Shaping a nanobody against a Kalanchoe protein

The starting design is a 116-residue nanobody, docked through its three CDR loops and some framework against a Kalanchoe fedtschenkoi protein with a bifunctional inhibitor/plant lipid transfer protein/seed storage helical domain. All structures and binding outcomes here are computed, not measured.

Target sequence: MATQVVTLTLISCVLISIQTQEVAAQCEGQLGEVVNNCLPYINFEANPIDVPSEDCCEAFGSLDVTCACNYLTKYPKSYGNVSRKNFVYAAVDCDRAPRHGNLCGIKY

Starting nanobody: QVQLQESGGGLVQAGGSLRLSCAASGNIDSIGRVGWYRQAPGKEREFVAGISGDDTLYADSVKGRFTISRDNAKNTVYLQMNSLKPEDTAVYYCAARQLGEYIIYWGQGTQVTVSS

Predicted starting complex, target first:
Amino acid sequence: MATQVVTLTLISCVLISIQTQEVAAQCEGQLGEVVNNCLPYINFEANPIDVPSEDCCEAFGSLDVTCACNYLTKYPKSYGNVSRKNFVYAAVDCDRAPRHGNLCGIKY
Amino acid sequence: QVQLQESGGGLVQAGGSLRLSCAASGNIDSIGRVGWYRQAPGKEREFVAGISGDDTLYADSVKGRFTISRDNAKNTVYLQMNSLKPEDTAVYYCAARQLGEYIIYWGQGTQVTVSS
């Protein structure tokens, strides 16, 4: 009886850890590809009228933008050179967000 | 169709000031993202200043001398140019792009000439 309760508790903790890590890995990897391909358009010194490249918009195509916004907000120093405003503008330019809305705390 | 018209160019002595305007007309909600560029004879067109939302950006060569601003009610962007130098002589162009659009609209340019 005591052994069975301990075993079930340990399995639950392990499953929770695995699920949390897998969700973070999915979003983080795709966000890394967007940053690698889009940095000229999403950094704080990006030229306001430059159109994102095909490679940048392709990287956005697989991105969960909501997940990326949550990550950028929670861990701003992980991508300290990324402007959230310019990230949202690039997502809209690449047709991955509506042309009007509120995303990443940016109203547009 | 969006049309951009620059104005305010001219001849000015070194140390003088000019204010350029970029007025947008046609099918546009607002001027959201605007850049000023310039091209001197025999040189490539270069970025001067830009505005996007409330954020501004300046080329190093004009920081502290030029100021970009926007009047949304008039769909107009301004470039205030102070302490002008002969090296600022160029045709100045404004360019605009609406959010979510790929087309860049260019004005026809306005000549700025700074004499010694």
């Amino acid at each position: 009886m005591a052994t069975q309760v301990v075993t079930l508790t340990l399995i639950s903790c392990v499953l929770i850890s695995i699920q949390t890590q897998e969700v973070a890995a999915q979003c983080e990897g795709q966000l890394g590809e967007v940053v690698n391909n889009c940095l000229p358009y999403i950094n704080f010194e990006a030229n306001p009228i430059d159109v994102p490249s095909e490679d940048c918009c392709e990287a956005f195509g697989s991105l969960d933008v909501t997940c990326a916004c949550n990550y950028l907000t929670k861990y701003p120093k992980s991508y300290g050179n990324v402007s959230r405003k310019n990230f949202v503008y690039a997502a809209v330019d690449c047709d991955r967000a509506p042309r009007h809305g509120n995303l990443c705390g940016i109203k547009y | 169709q969006v049309q951009l018209q620059e104005s305010g160019g001219g001849l000015v002595q070194a140390g003088g000031s000019l204010r350029l305007s970029c007025a947008a007309s046609g099918n546009i909600d607002s001027i959201g993202r605007v850049g000023w560029y310039r091209q001197a004879p025999g040189k490539e067109r270069e970025f001067v200043a830009g505005i996007s939302g409330d954020d501004t950006l300046y080329a190093d060569s004009v920081k502290g001398r030029f100021t970009i601003s926007r009047d949304n009610a008039k769909n107009t962007v301004y470039l205030q140019m102070n302490s002008l130098k002969p090296e600022d002589t160029a045709v100045y162009y404004c360019a605009a792009r609406q959010l979510g659009e790929y087309i860049i609209y260019w004005g026809q340019g306005t000549q700025v000439t700074v004499s010694s």

Numbering runs sequentially along each chain, without an antibody scheme. The nanobody covers a target loop from E45 to V51, a helical face bearing K85, Y89, V92 and D93, and nearby R99. Binder R33 and R97 form salt bridges with target D93, while binder D55 pairs with target K85 and binder E101 with target R99. Each trial alters the running best and is compared with it. Below, target residues are marked as such, and all others are the binder's.

True or false: compared with the starting design, I31N in CDR1 changes binding very little? Prediction: false; binding improves. The isoleucine has no lasting contact, whereas the asparagine hydrogen-bonds to target Y89 and rests against target Y108. A small polar amide seems to put an idle position to use. I31N joins the running best.

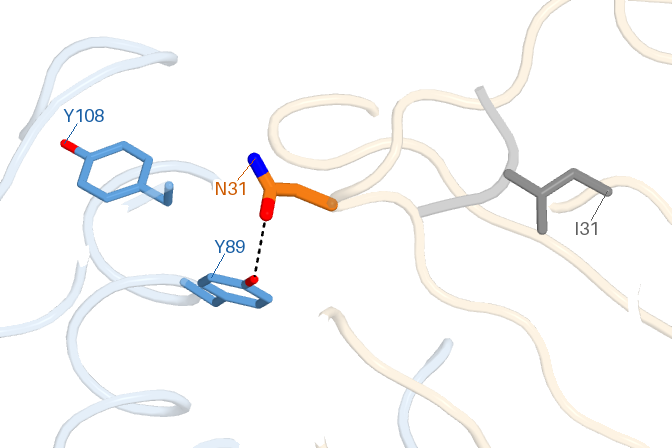
I31N beside target Y89 and Y108, with the old binder overlaid on the new pose, the old side chain gray, the new one orange and target residues blue. The close-ups each come from a single predicted structure, whose polar contacts are dashed; some don't hold up in repeat predictions, and the text doesn't count them.

Can you tell me if R97K in CDR3 compromises binding? Prediction: yes, binding is compromised. Lysine keeps the salt bridge to target D93 and the contact with target I49 and V51, but loses the hydrogen bonds to the backbone of target I49 and D50. Arginine's branched tip can serve several acceptors at once, so charge alone is probably not enough. R97 stays.

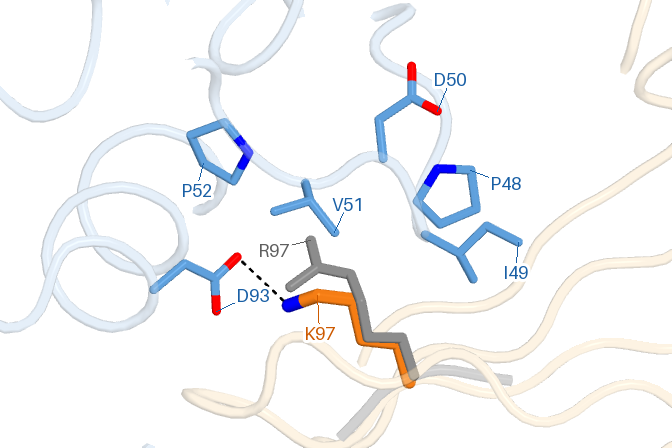
R97K with target residues P48 through P52 and D93.

What is your best estimate: does S52A in CDR2 strengthen, weaken or preserve binding? Prediction: it strengthens it. Serine's backbone hydrogen bond to target K85 gives way to alanine's contact with target P48. N31 trades target Y89 for hydrogen bonds to target H100 and the backbone of target R99. R97 gains one to the backbone of target P48, while R33 loses its salt bridge. Removing a polar hydroxyl may let the interface settle better. S52A is carried forward.

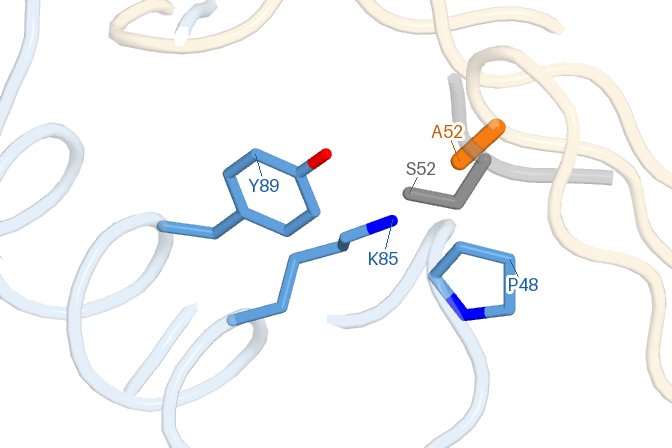
S52A among target P48, K85 and Y89.

If the E101R/Y102T variant of CDR3 were made, would it lose grip on the target? Prediction: no, its grip stays about the same. Threonine touches target V51 as tyrosine does. R101 still lies against target R99, though a salt bridge becomes a meeting of like charges. That bridge may be worth little, or the replacements may offset each other. Neither is kept.

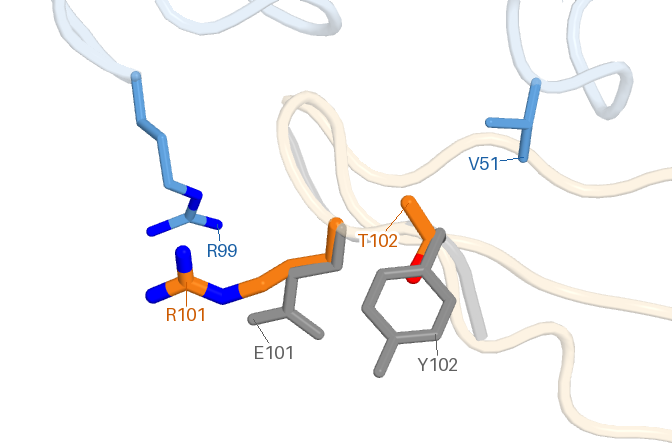
E101R/Y102T with target V51 and R99.

True or false: compared with the running best, A96P in CDR3 changes binding very little? Prediction: false; binding deteriorates sharply. The alanine only grazes target I49, and the proline variant cannot be placed reliably, so there are no new contacts to read. Proline restricts the backbone and removes its hydrogen-bond donor, which could distort the loop next to R97. A96 stays.

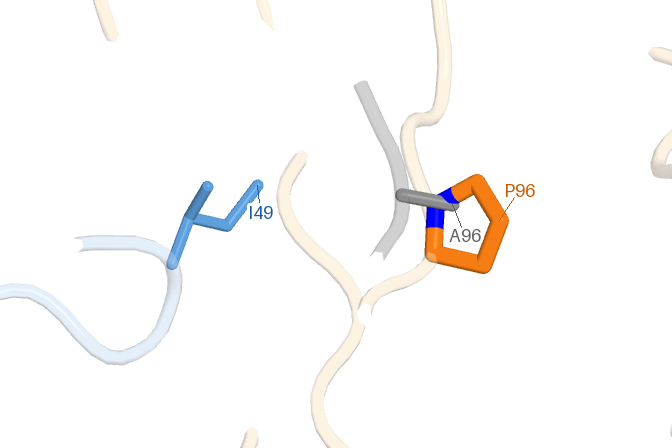
A96P near target I49.

Can you tell me if L57K/G100R, in CDR2 and CDR3, compromises binding? Prediction: yes, severely. K57 turns leucine's contact with target E45 into a salt bridge, and R100 forms another with target D95. But R100 sits close to positively charged target R99, glycine's backbone bond to that residue disappears, and E101 loses its bridge there. Bulk and charge at position 100 may unsettle the loop, although neither replacement is isolated. Both are dropped.

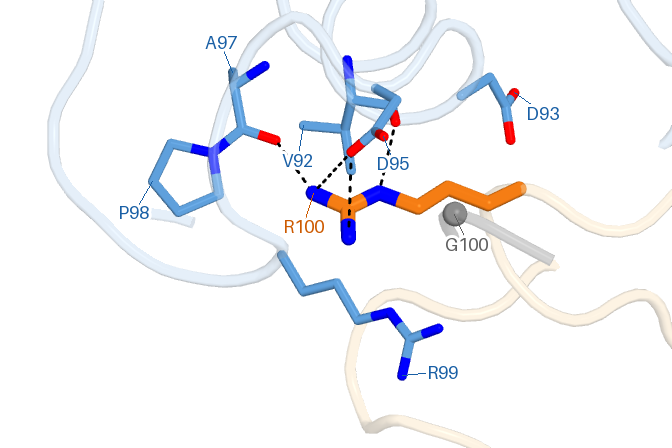
G100R among target V92, D93, D95, A97, P98 and R99.

By your best estimate, does V34I in CDR1 strengthen, weaken or preserve binding? Prediction: it roughly preserves it. Both side chains merely brush target I49, so an extra carbon probably has little to work with. R33 picks up target I49 while N31 lets go of target Y108. The running best is unchanged.

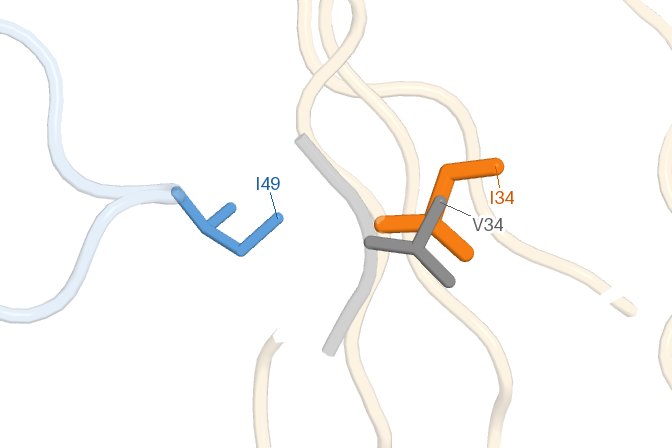
V34I near target I49.

If D29S/R97N were made, in CDR1 and CDR3, would the nanobody lose grip? Prediction: yes, its grip loosens greatly. S29 lacks aspartate's hydrogen bond to target H100. The short, neutral N97 touches only target I49, giving up the bonds to the target loop's backbone and the bridge to target D93, with which R33 pairs instead. Given R97K, losing the arginine is a likely cause, but D29S may contribute. Neither is kept.

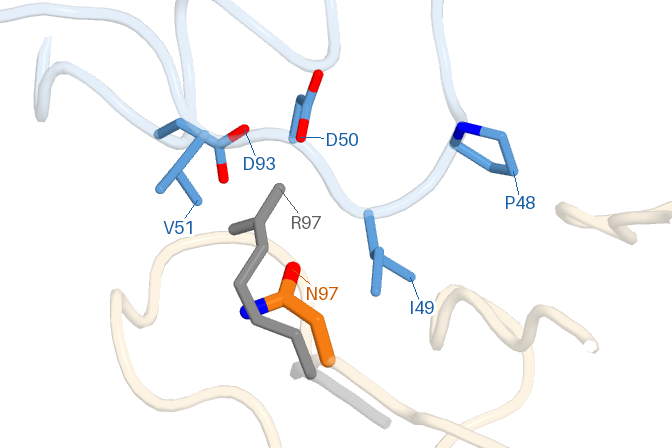
R97N with target P48, I49, D50, V51 and D93.

True or false: compared with the running best, R33A/V34R in CDR1 changes binding very little? Prediction: false; binding improves. R33 touches target P48 and Y89 and bonds to the former's backbone, whereas A33 nestles against target P48 and I49. Position 34 remains on the fringe. A52 gains a backbone bond to target K85 and R97 regains target I49, though N31 loses target H100. A small nonpolar residue may suit this nonpolar stretch, but the credit belongs to the pair. Both are carried forward.

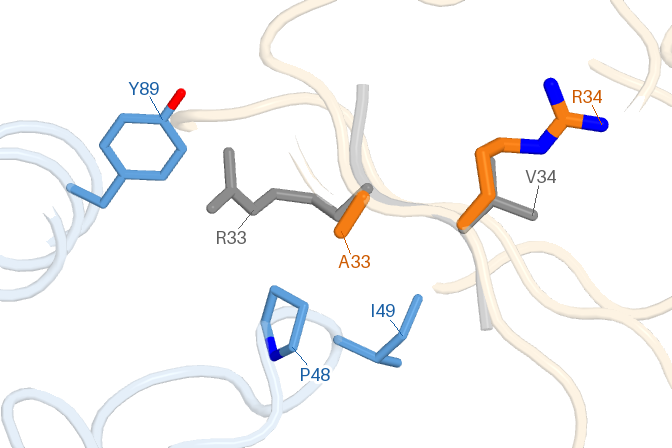
R33A/V34R with target P48, I49 and Y89.

Can you tell me if R34M/E101R, in CDR1 and CDR3, compromises binding? Prediction: yes, it does. Methionine, like arginine, hardly reaches target I49. R101 again swaps attraction to target R99 for like charge, and N31 loses its bond to that residue's backbone. Repulsion is plausible, but E101R was tolerated alongside Y102T, so the blame is uncertain. The running best stands.

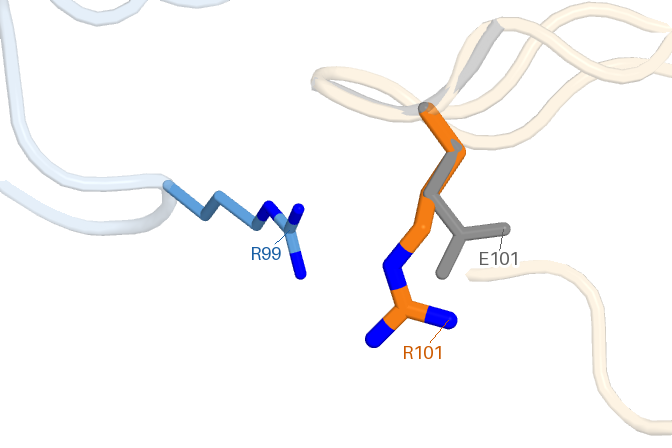
E101R next to target R99.

What is your best estimate: does L57T in CDR2 strengthen, weaken or preserve binding? Prediction: it preserves it, more or less. Leucine lies against target E45 and N47. Threonine keeps the first contact and hydrogen-bonds to the backbone of target A46, while K63 gains a salt bridge to target E45. These polar gains may balance the lost packing. L57 stays.

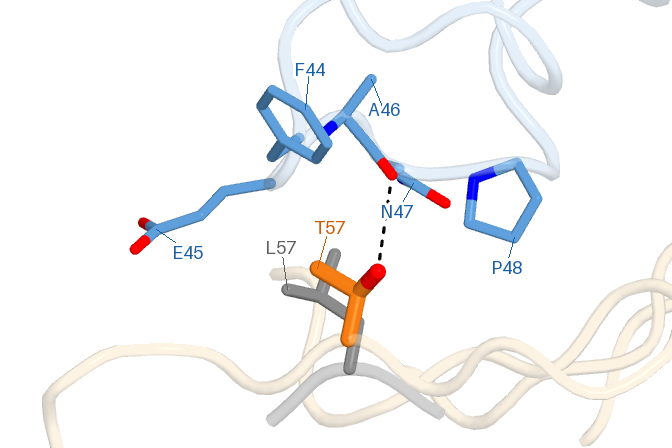
L57T along target F44 through P48.

If L57F/A95F were made, in CDR2 and CDR3, would the nanobody lose grip? Prediction: yes, its grip loosens considerably. F57 leaves target E45 and N47 for target P48, and F95 presses on target I49, which alanine only skims. A33 loses target I49, and hydrogen bonds vanish between Y37 and target N47 and between N31 and target R99. One or both rings may crowd the target loop. The pair is dropped.

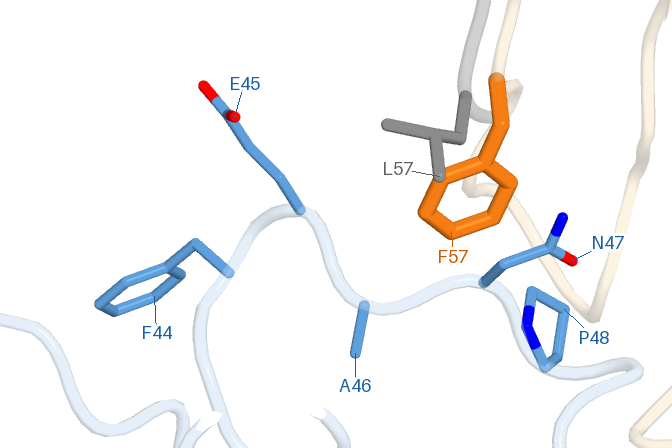
L57F along target F44 through P48.

True or false: compared with the running best, L99V in CDR3 changes binding very little? Prediction: false; binding deteriorates steeply. Valine touches target Y89 and V92 just as leucine does, but N31 loses its bond to the backbone of target R99. The contacts hardly explain so large a fall. Perhaps a shorter side chain, branched next to the backbone, fits this hydrophobic patch poorly. L99 stays.

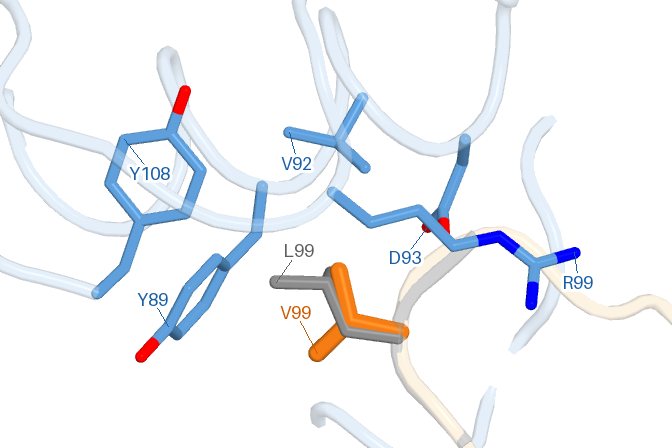
L99V among target Y89, V92, D93, R99 and Y108.

Can you tell me if A33P in CDR1 compromises binding? Prediction: yes, binding suffers. Proline keeps alanine's contact with target P48 but loses target I49. A52 now touches target Y89, and N31 again parts from target R99. The rigid ring may shift CDR1 out of position. A33 stays.

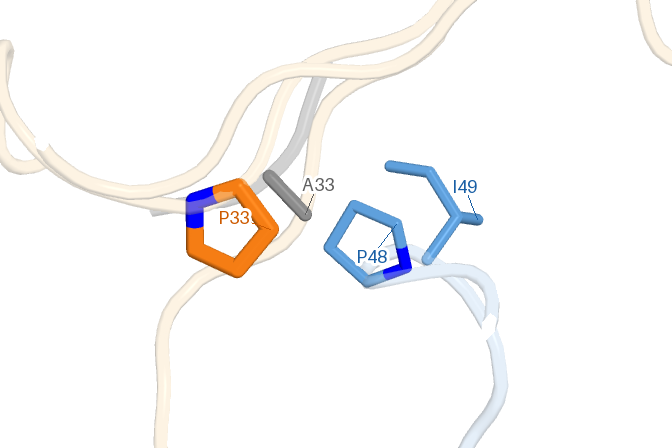
A33P beside target P48 and I49.

By your best estimate, does L57A/Y102R, in CDR2 and CDR3, strengthen, weaken or preserve binding? Prediction: it largely preserves it. A57 gives up most of leucine's contact, and K63 again pairs with target E45. R102 still touches target V51, but bonds to the backbone of target P52 instead of target D93. Both positions appear forgiving, unless their effects cancel. The running best is unchanged.

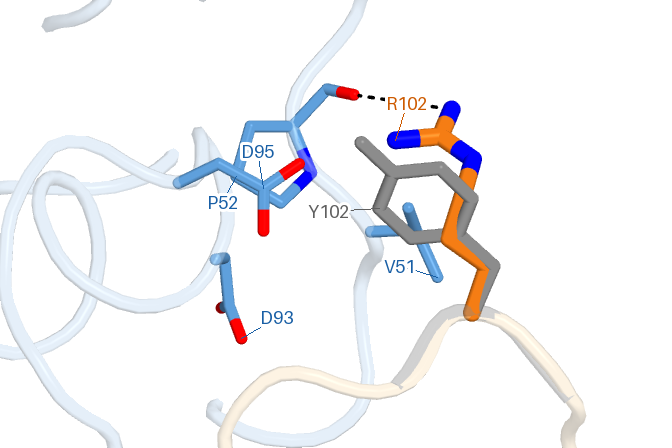
Y102R with target V51, P52, D93 and D95.

If the A52V variant of CDR2 were made, would it lose grip? Prediction: yes, its grip loosens. Valine keeps the contact with target P48 and adds target Y89, but forfeits the backbone hydrogen bond to target K85. The space seems too tight for a branched side chain. A52 stays.

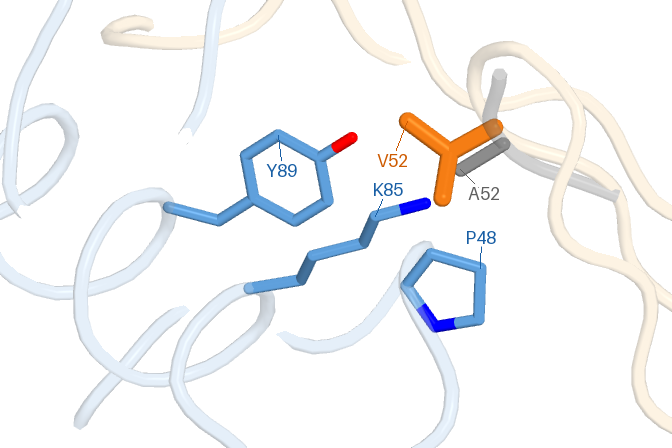
A52V among target P48, K85 and Y89.

True or false: compared with the running best, L99K in CDR3 changes binding very little? Prediction: false; binding deteriorates markedly. Lysine still touches target Y89 and bonds to the backbone of target P48, but abandons target V92. D29 gains a salt bridge to target R99, while A52 loses its bond to target K85. A charged group is probably a poor exchange for leucine's hydrophobic fit. L99 stays.

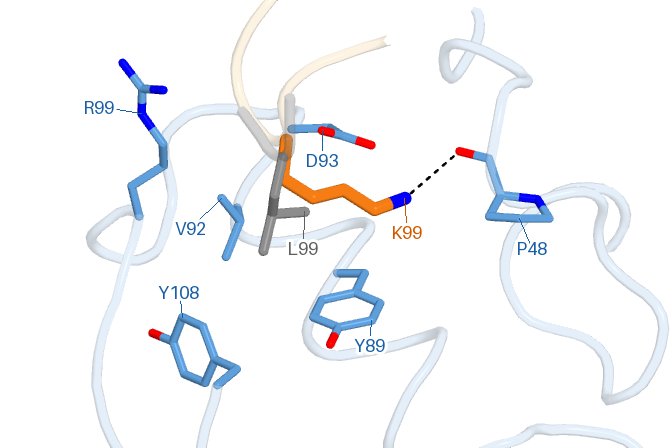
L99K with target P48, Y89, V92, D93, R99 and Y108.

Can you tell me if A52G in CDR2 compromises binding? Prediction: no, binding is essentially intact. Glycine gives up the contact with target P48 but keeps the backbone bond to target K85. Alongside serine and valine, this suggests that avoiding a hydroxyl or extra bulk matters more than alanine's own contact. The running best keeps A52.

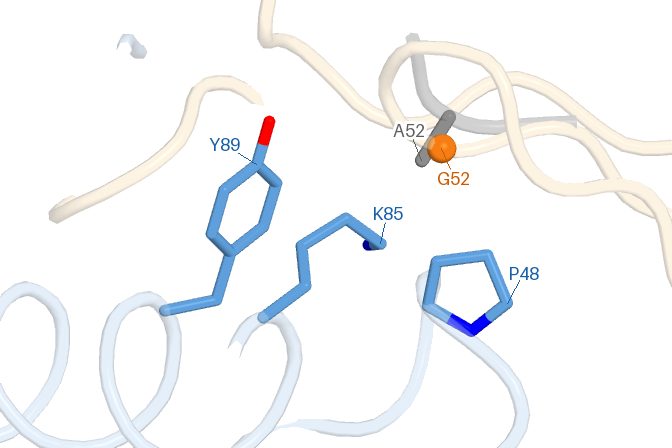
A52G with target P48, K85 and Y89.

What is your best estimate: does R34K/L99I, in CDR1 and CDR3, strengthen, weaken or preserve binding? Prediction: it weakens it greatly. K34 stays as peripheral as arginine, and I99 retains leucine's partners, target Y89 and V92. However, N31 loses its bond to target R99, and Y37 loses target I49. Isoleucine branches near the backbone as valine does, making shape a likely culprit, though R34K is not ruled out. Neither is kept.

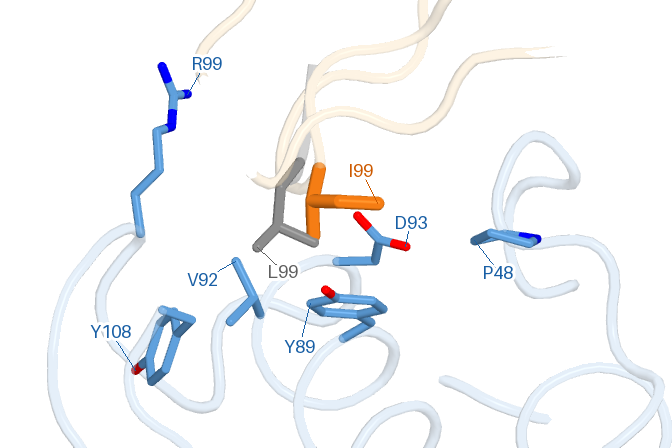
L99I among target P48, Y89, V92, D93, R99 and Y108.

The best design overall is I31N/R33A/V34R/S52A. It is predicted to bind far better than the starting design, and its interface is modelled with confidence.

Final nanobody: QVQLQESGGGLVQAGGSLRLSCAASGNIDSNGARGWYRQAPGKEREFVAGIAGDDTLYADSVKGRFTISRDNAKNTVYLQMNSLKPEDTAVYYCAARQLGEYIIYWGQGTQVTVSS

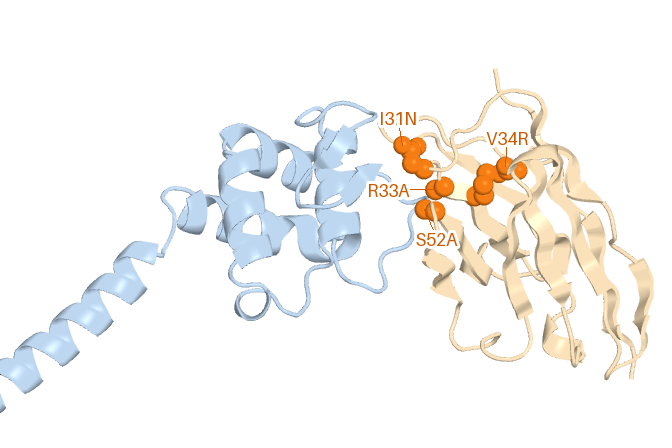
The whole final complex, with the target pale blue, the binder pale orange and side chains that differ from the start as orange spheres.

For this target, the predictions favor arginine at binder position 97, tying the backbone of target P48, I49 and D50 to target D93, and leucine at 99, against target Y89 and V92. Even similar side chains fall short at both. They also favor asparagine at 31, which ends up bonded to the backbone of target R99, alanine or glycine at 52, and alanine at 33, adopted together with R34. D29 and G100 are worth keeping, though each is changed only in a pair. Y37, F47, D55 and I104 also touch the target but go untested.

Positions 57 and 102 look more accommodating, and the evidence on E101 is mixed. The predictions argue against proline at 33 or 96, valine at 52, shortened or charged side chains at 99, and the bulky pairs L57F/A95F and L57K/G100R, even when they bring new contacts.